Reviewing a minibinder for a bacterial peptidase S24/S26A/S26B/S26C domain-containing protein

The binder covers an exposed strand of the target, the helix and loop at either end of it, and a neighbouring patch formed by another helix and loop. The target is a bacterial peptidase S24/S26A/S26B/S26C domain-containing protein, and the 66-residue minibinder meets it mainly through its own fourth and fifth strands.

Target sequence: MAEGFKARNLSVLAYANGFTLWHYITPDVAADVDTADYFLEARDMLRVGDFIIANTNRDATMSGGLFVVASSGANGVDVRDMTAIGTSNTD

Starting binder sequence: DPYELEVKAKEEDGDQLFRGKIRNKDKTENVVLILRFVAPNGRTATVFVKLLPGDTMKFLNSIPLN

Predicted starting complex, target first:
């Protein structure tokens, strides 16, 4: 069950040359976050090619990764599937 | 001023939320600056910003108040 997008969980980390680096954290899993229009409320701020460093599944075994904004405009907002970081733990 | 800054701040669910935009008004020169957001509890968030001529960054930042 997805909580959905929360503006308070999204922050700019840096901006240069039309590129914004964001951080987003959520109890939602990555698959929910990459659902079309999950970030619709931030449509006016997200640009194609922006990176979102994400912490998903926050209230359980948290995942970390990177989303890329694939589209943002009059027809909605989409991100690509998360590229997960640190999914293997071979200690 | 070579830039134009609009910001609104509001408390939401225990966070201080800053929302706005900054625009480089210069048609030929970059604007390079540091935005520092300061919440009522004294916590801060700092963002490095480089704006090409005529460029606008829109932003959202949240600072926990507890």
């Amino acid at each position: 069950m997805a909580e959905g997008f929360k503006a308070r969980n999204l922050s700019v980390l840096a901006y240069a040359n039309g590129f914004t680096l964001w951080h987003y954290i959520t109890p939602d899993v990555a698959a929910d976050v990459d659902t079309a229009d999950y970030f619709l409320e931030a449509r006016d701020m997200l640009r194609v090619g922006d990176f979102i460093i994400a912490n998903t599944n926050r209230d359980a075994t948290m995942s970390g990764g990177l989303f890329v904004v694939a589209s943002s405009g009059a027809n909605g907002v989409d991100v690509r599937d998360m590229t997960a970081i640190g999914t293997s733990n071979t200690d | 001023d070579p830039y134009e800054l609009e910001v609104k701040a509001k408390e939401e669910d225990g966070d201080q939320l800053f929302r706005g935009k900054i625009r480089n008004k210069d048609k030929t020169e970059n604007v390079v600056l540091i935005l520092r957001f300061v919440a009522p509890n004294g916590r801060t968030a700092t963002v490095f910003v480089k704006l090409l001529p005529g460029d606008t960054m829109k932003f959202l930042n949240s600072i926990p108040l507890n």

All structures and outcomes here are computed predictions, and none is a laboratory measurement. Each step edits the binder and is compared with the working design, the best one up to that point.

The first step pairs Asp13Glu, in a loop, with Leu60Ile, in the fifth strand, and predicted affinity rises. The longer glutamate adds a salt bridge to target Arg8, and binder Glu12 and Leu17 also settle against that arginine. Isoleucine keeps leucine's hydrophobic contacts with target Ala7, Leu10 and Met45, along with the backbone hydrogen bond to target Val12. Either the added charge pairing or isoleucine's preference for strands could help, but the step cannot separate them. Both edits enter the working design.

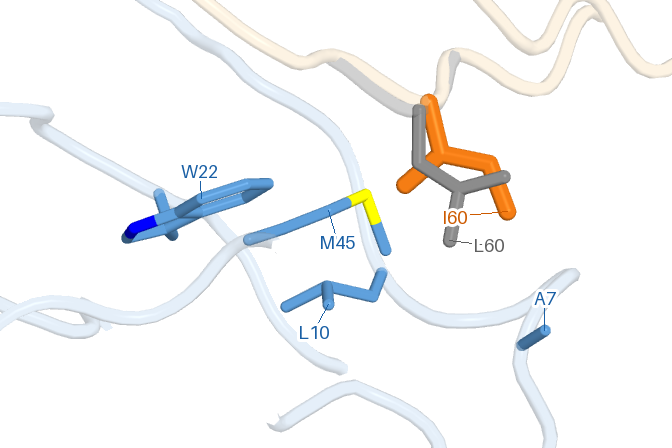
Leu60Ile, with the old side chain in gray, the new one in orange, and target Ala7, Leu10, Trp22 and Met45 in blue. Only one of the repeated predictions is pictured each time, with dashes for its possible hydrogen bonds; only those that persist from model to model count as bonds in the text.

With Ser62His, further along the fifth strand, predicted affinity falls sharply. Serine lies against target Arg8, bonds to its backbone, and uses its own backbone to bond to target Ser11. Histidine keeps the Arg8 contacts, bonds differently to Ser11 and reaches target Asn9. Binder Arg19 gains a salt bridge to target Asp44, but binder Glu12 and Val47 lose touch with target Arg8 and Ala14, respectively. These scattered changes suggest that the bulky ring shifts the binder's seating. Serine stays.

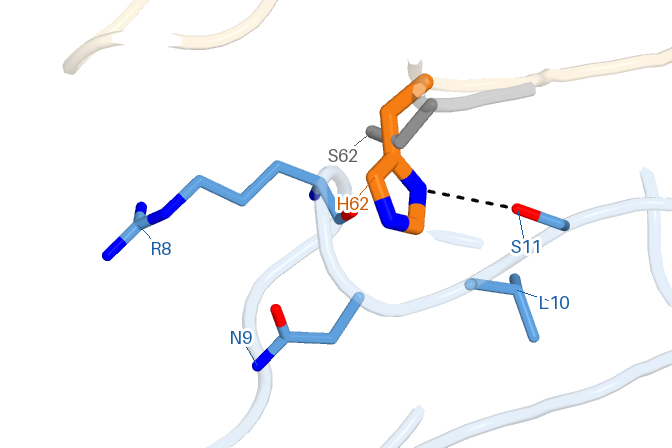
Ser62His beside target Arg8, Asn9, Leu10 and Ser11.

Leu17Ala, in the second strand, makes predicted affinity fall. Leucine rests against target Arg8, whereas alanine makes no lasting contact. Binder Glu12 also leaves Arg8, and binder Ser62 loses its bond to target Ser11. Leucine probably supports the arginine's hydrocarbon stem and steadies the contacts around it, and it is retained.

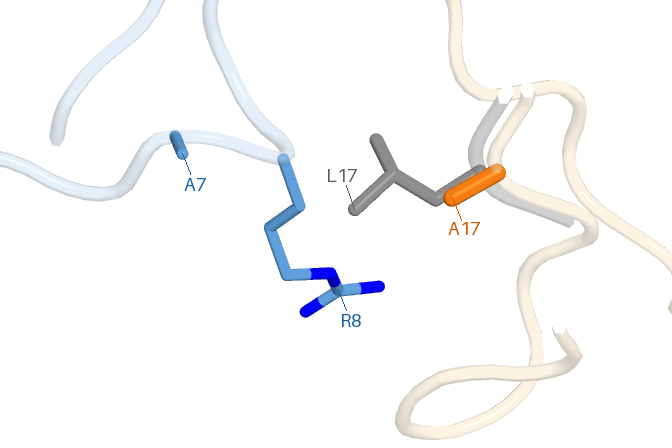
Leu17Ala with target Ala7 and Arg8.

Glu12Asp, in the first strand, leaves predicted affinity about level. Both acids lie against target Arg8, so the extra length of glutamate seems to matter little. The edit is not carried forward.

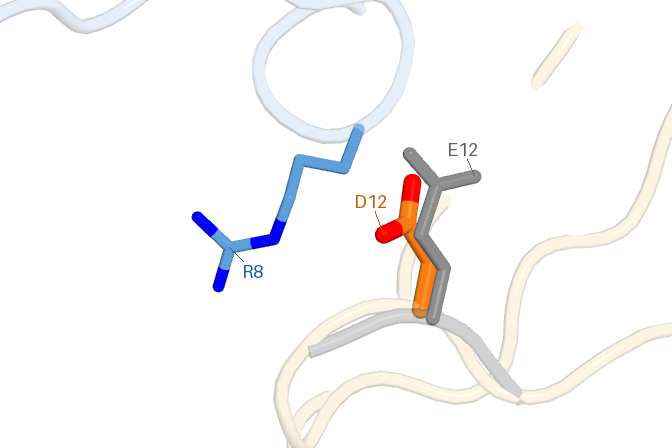
Glu12Asp next to target Arg8.

The next step is Asp55Leu, in the fifth strand, and predicted affinity falls steeply. Aspartate touches target Tyr15, hydrogen-bonds to it and forms a salt bridge with target Arg47. A leucine side chain can supply neither polar interaction, a plausible cause of the loss. The variant cannot be placed reliably on the target, however, so its contacts are unknown. Aspartate remains.

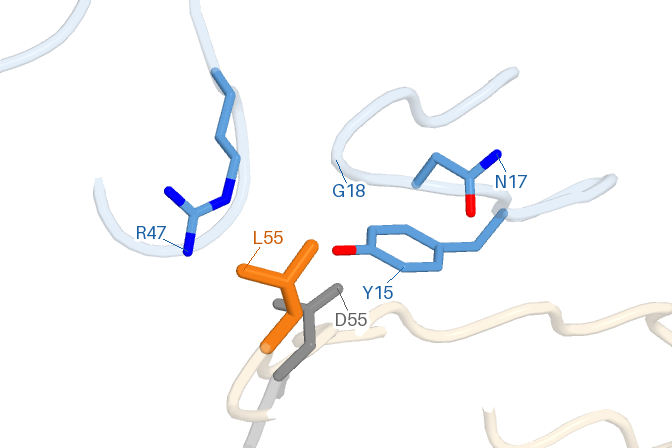
Asp55Leu with target Tyr15, Asn17, Gly18 and Arg47.

Thr56Gln, one position along, also brings a large fall in predicted affinity. Threonine bonds to target Arg47 through its backbone, which glutamine could in principle do too, so that contact does not explain the result. The variant's placement is again uncertain. Threonine's branched side chain may help hold the strand in shape, and the working design keeps it.

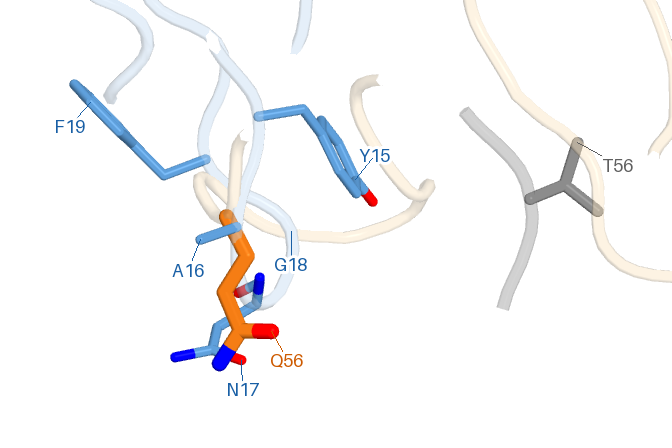
Thr56Gln laid onto the earlier design's pose, near target Tyr15, Ala16, Asn17, Gly18 and Phe19.

When the loop edit Glu13Asp is combined with Lys50Asn, in the fourth strand, predicted affinity falls. Aspartate here preserves the salt bridge to target Arg8. Asparagine keeps the backbone bond to target Tyr15 and the contact with target Ala16, but gives up all of lysine's interactions with target Asn17. Binder Glu12 and Val47 also part from target Arg8 and Ala14, respectively. Losing Asn17 may contribute, though neither edit can be blamed alone. Both are dropped.

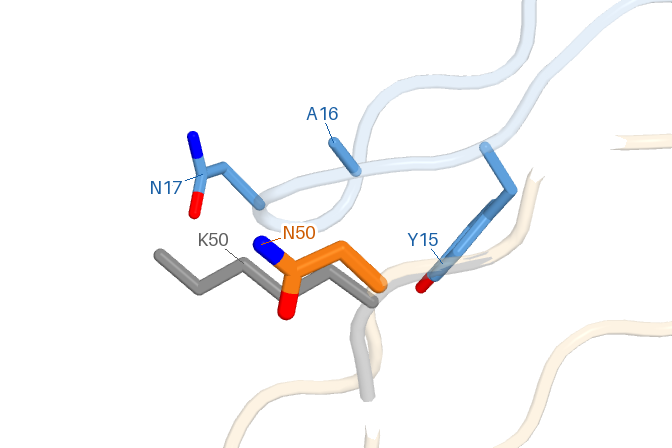
Lys50Asn alongside target Tyr15, Ala16 and Asn17.

Phe48Pro changes the fourth strand, and predicted affinity rises. Phenylalanine meets the target only through a backbone hydrogen bond to Tyr15. Proline preserves that bond and adds contact with target Ala14. Proline often disrupts strands because it lacks an amide hydrogen, but its carbonyl can still accept a bond, and here its compact ring may fit the surface while fixing a useful backbone shape. The edit joins the working design.

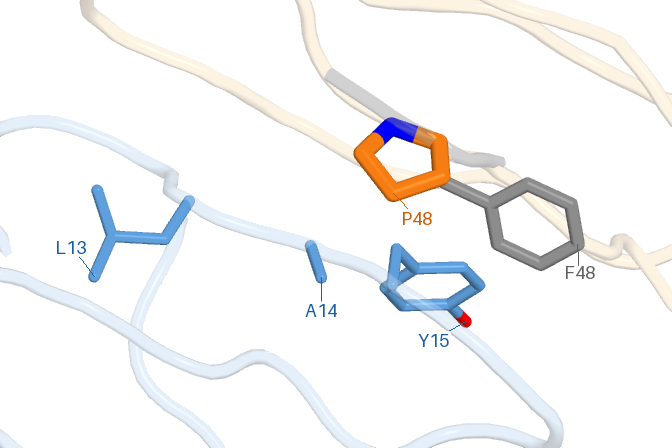
Phe48Pro opposite target Leu13, Ala14 and Tyr15.

After Leu51Ile, on the same strand, predicted affinity falls. Both isomers touch target Tyr15, but binder Asp55 no longer rests against that ring. Branching closer to the backbone may disturb the fit around the tyrosine. Leucine is kept.

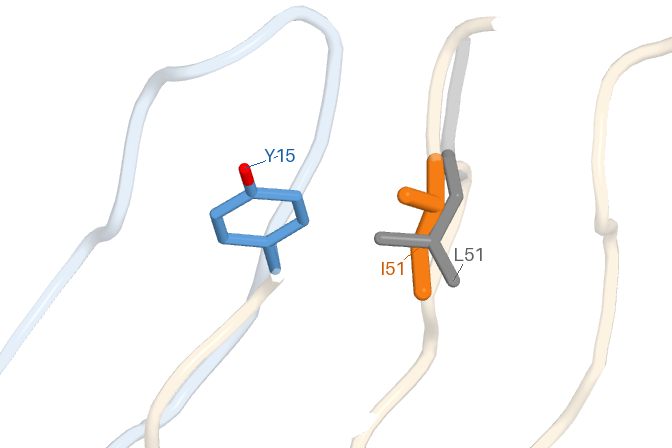
Leu51Ile beside target Tyr15.

Leu52Thr, in the following loop, makes little difference to predicted affinity. Leucine leans on target Asn17, while threonine only grazes it, and binder Lys50 loses its packing and backbone bond with that residue. These particular contacts appear dispensable. The working design is unchanged.

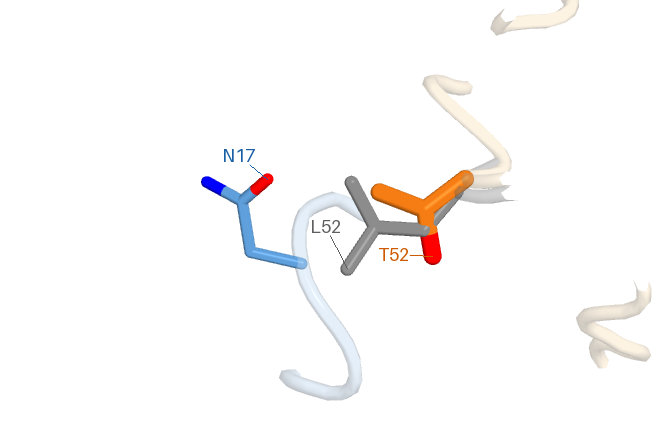
Leu52Thr near target Asn17.

Leu51Ala and Ser62Thr come together in the next step, and predicted affinity falls. Alanine hardly reaches target Tyr15, whereas threonine reproduces serine's contacts with target Arg8 and Ser11. Binder Lys58 gains packing and a salt bridge with target Asp44, which do not make up the difference. The contacts point toward lost cover on the tyrosine, but a cost from the larger threonine cannot be excluded. Neither edit is kept.

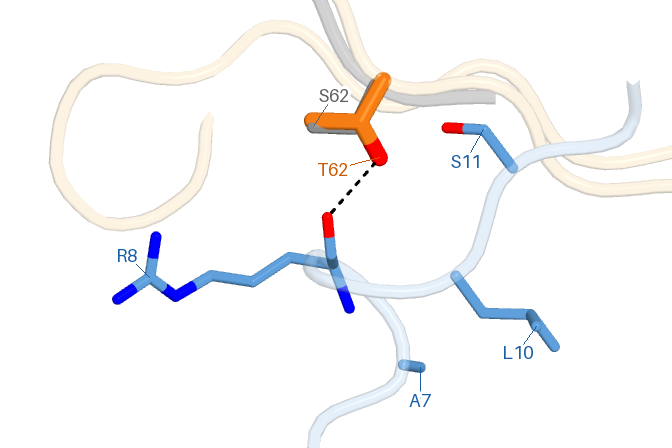
Ser62Thr with target Ala7, Arg8, Leu10 and Ser11.

With Arg19Met in the second strand and Met57Glu in the fifth, predicted affinity falls. The arginine only brushes target Ala7, Glu41 and Met45, and its replacement finds no stable partner. Glutamate keeps position 57 against target Tyr15, adding a hydrogen bond to target Thr20 and a salt bridge to target Arg47. Meanwhile binder Asp55 loses its own bridge to Arg47, binder Val49 leaves Tyr15, and binder Lys50 loses a hydrogen bond to target Asn17. The two acids may compete for one arginine, although the edits' effects are not separated. Both are set aside.

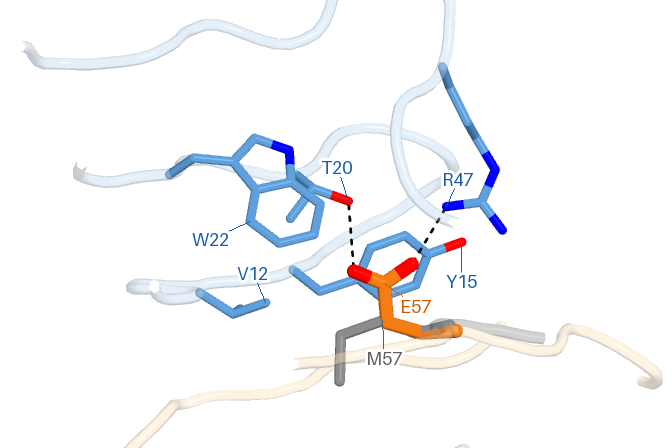
Met57Glu among target Val12, Tyr15, Thr20, Trp22 and Arg47.

Lys50Ser holds predicted affinity roughly steady. Serine no longer lies against target Asn17, but keeps the hydrogen bonds to it, the backbone bond to target Tyr15 and the contact with target Ala16. Binder Lys58 also touches target Asp44. Set beside the earlier asparagine variant, this suggests that hydrogen bonding matters more here than length or charge. Lysine stays in the working design.

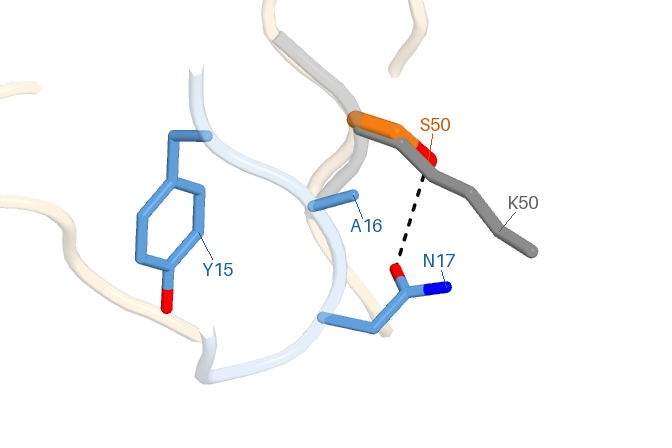
Lys50Ser alongside target Tyr15, Ala16 and Asn17.

Val49Ala, in the fourth strand, produces a fall in predicted affinity. Valine sits against target Tyr15, which alanine scarcely touches. New hydrogen bonds from binder Thr56 to target Tyr15 and from binder Lys58 to target Asp44 apparently cannot replace valine's hydrophobic contact or its support for the strand. Valine remains.

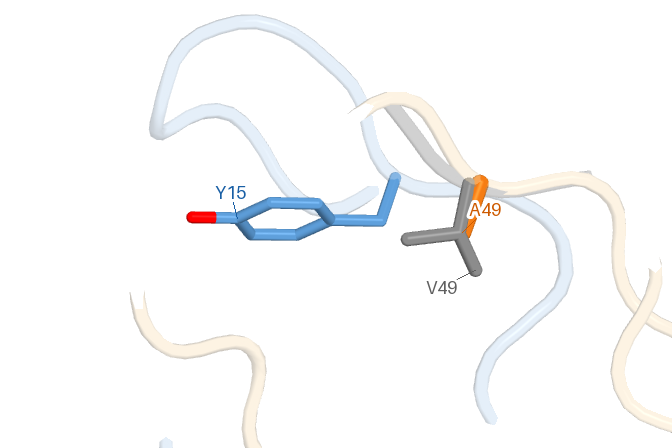
Val49Ala next to target Tyr15.

For Ser62Glu, predicted affinity falls a long way. Glutamate forms a salt bridge with target Arg8, but serine's hydrogen bonds to target Arg8 and Ser11 disappear, and binder Glu13 stops packing against the arginine. As with histidine, a larger side chain seems to fit poorly, even when its charge is complementary. Serine is retained.

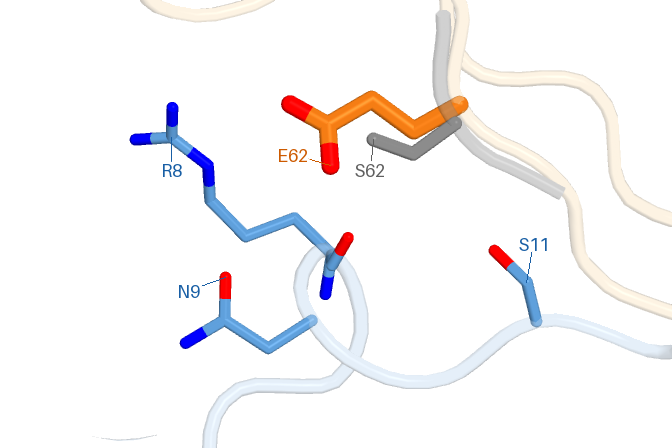
Ser62Glu with target Arg8, Asn9 and Ser11.

With Asn61Leu, in the fifth strand, predicted affinity rises sharply. Asparagine's hydrogen bond to the backbone of target Val12 gives way to packing against target Ser11 and Val12, and binder Lys58 gains contact with target Asp44. Leucine probably covers this partly nonpolar surface at a lower cost in shedding water, and it also suits a strand better. The edit is carried forward.

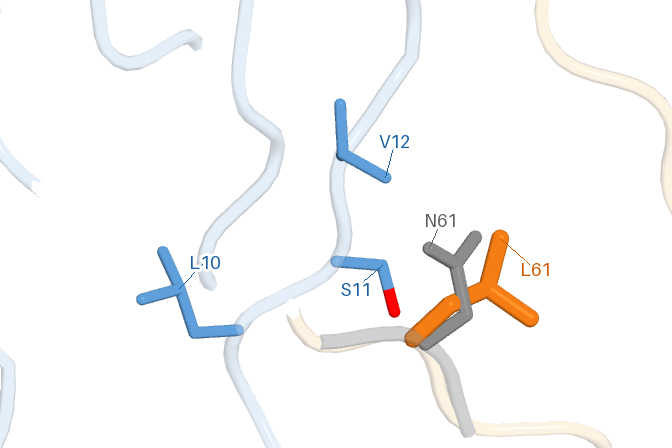
Asn61Leu across from target Leu10, Ser11 and Val12.

The best design overall carries Asp13Glu, Phe48Pro, Leu60Ile and Asn61Leu. Its predicted affinity is far above that of the starting design, and its interface is modelled with confidence.

Final binder sequence: DPYELEVKAKEEEGDQLFRGKIRNKDKTENVVLILRFVAPNGRTATVPVKLLPGDTMKFILSIPLN

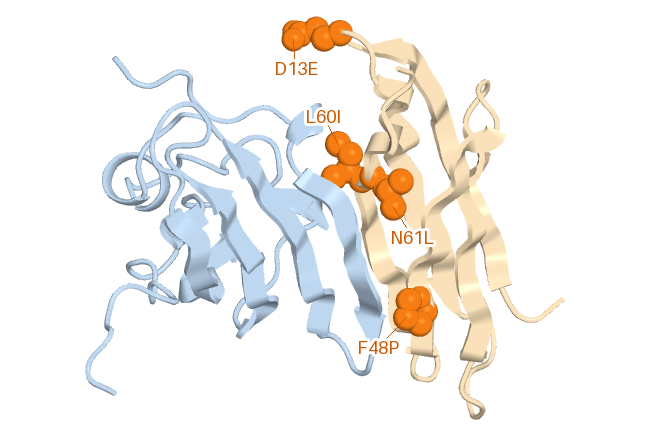
The final complex, with the target in pale blue, the binder in pale orange and the side chains that differ from the start as orange spheres.

The predictions favor a binder that pairs its backbone with target Val12 and Tyr15 and covers that strand with nonpolar side chains: proline at binder position 48, isoleucine at 60 (tested only alongside Glu13) and especially leucine at 61. Around target Tyr15 they favor binder Val49 and Leu51, with binder Asp55 and Thr56 engaging target Arg47. Target Arg8 is best met by acids at binder positions 13 and 15, leucine at 17 and a small serine at 62. Binder positions 12, 50 and 52 tolerate aspartate, serine and threonine, respectively. The predictions argue against trimming the hydrophobic contacts to alanine, replacing binder Asp55 or Thr56, putting a large side chain at 62, or adding a salt bridge at the expense of existing contacts.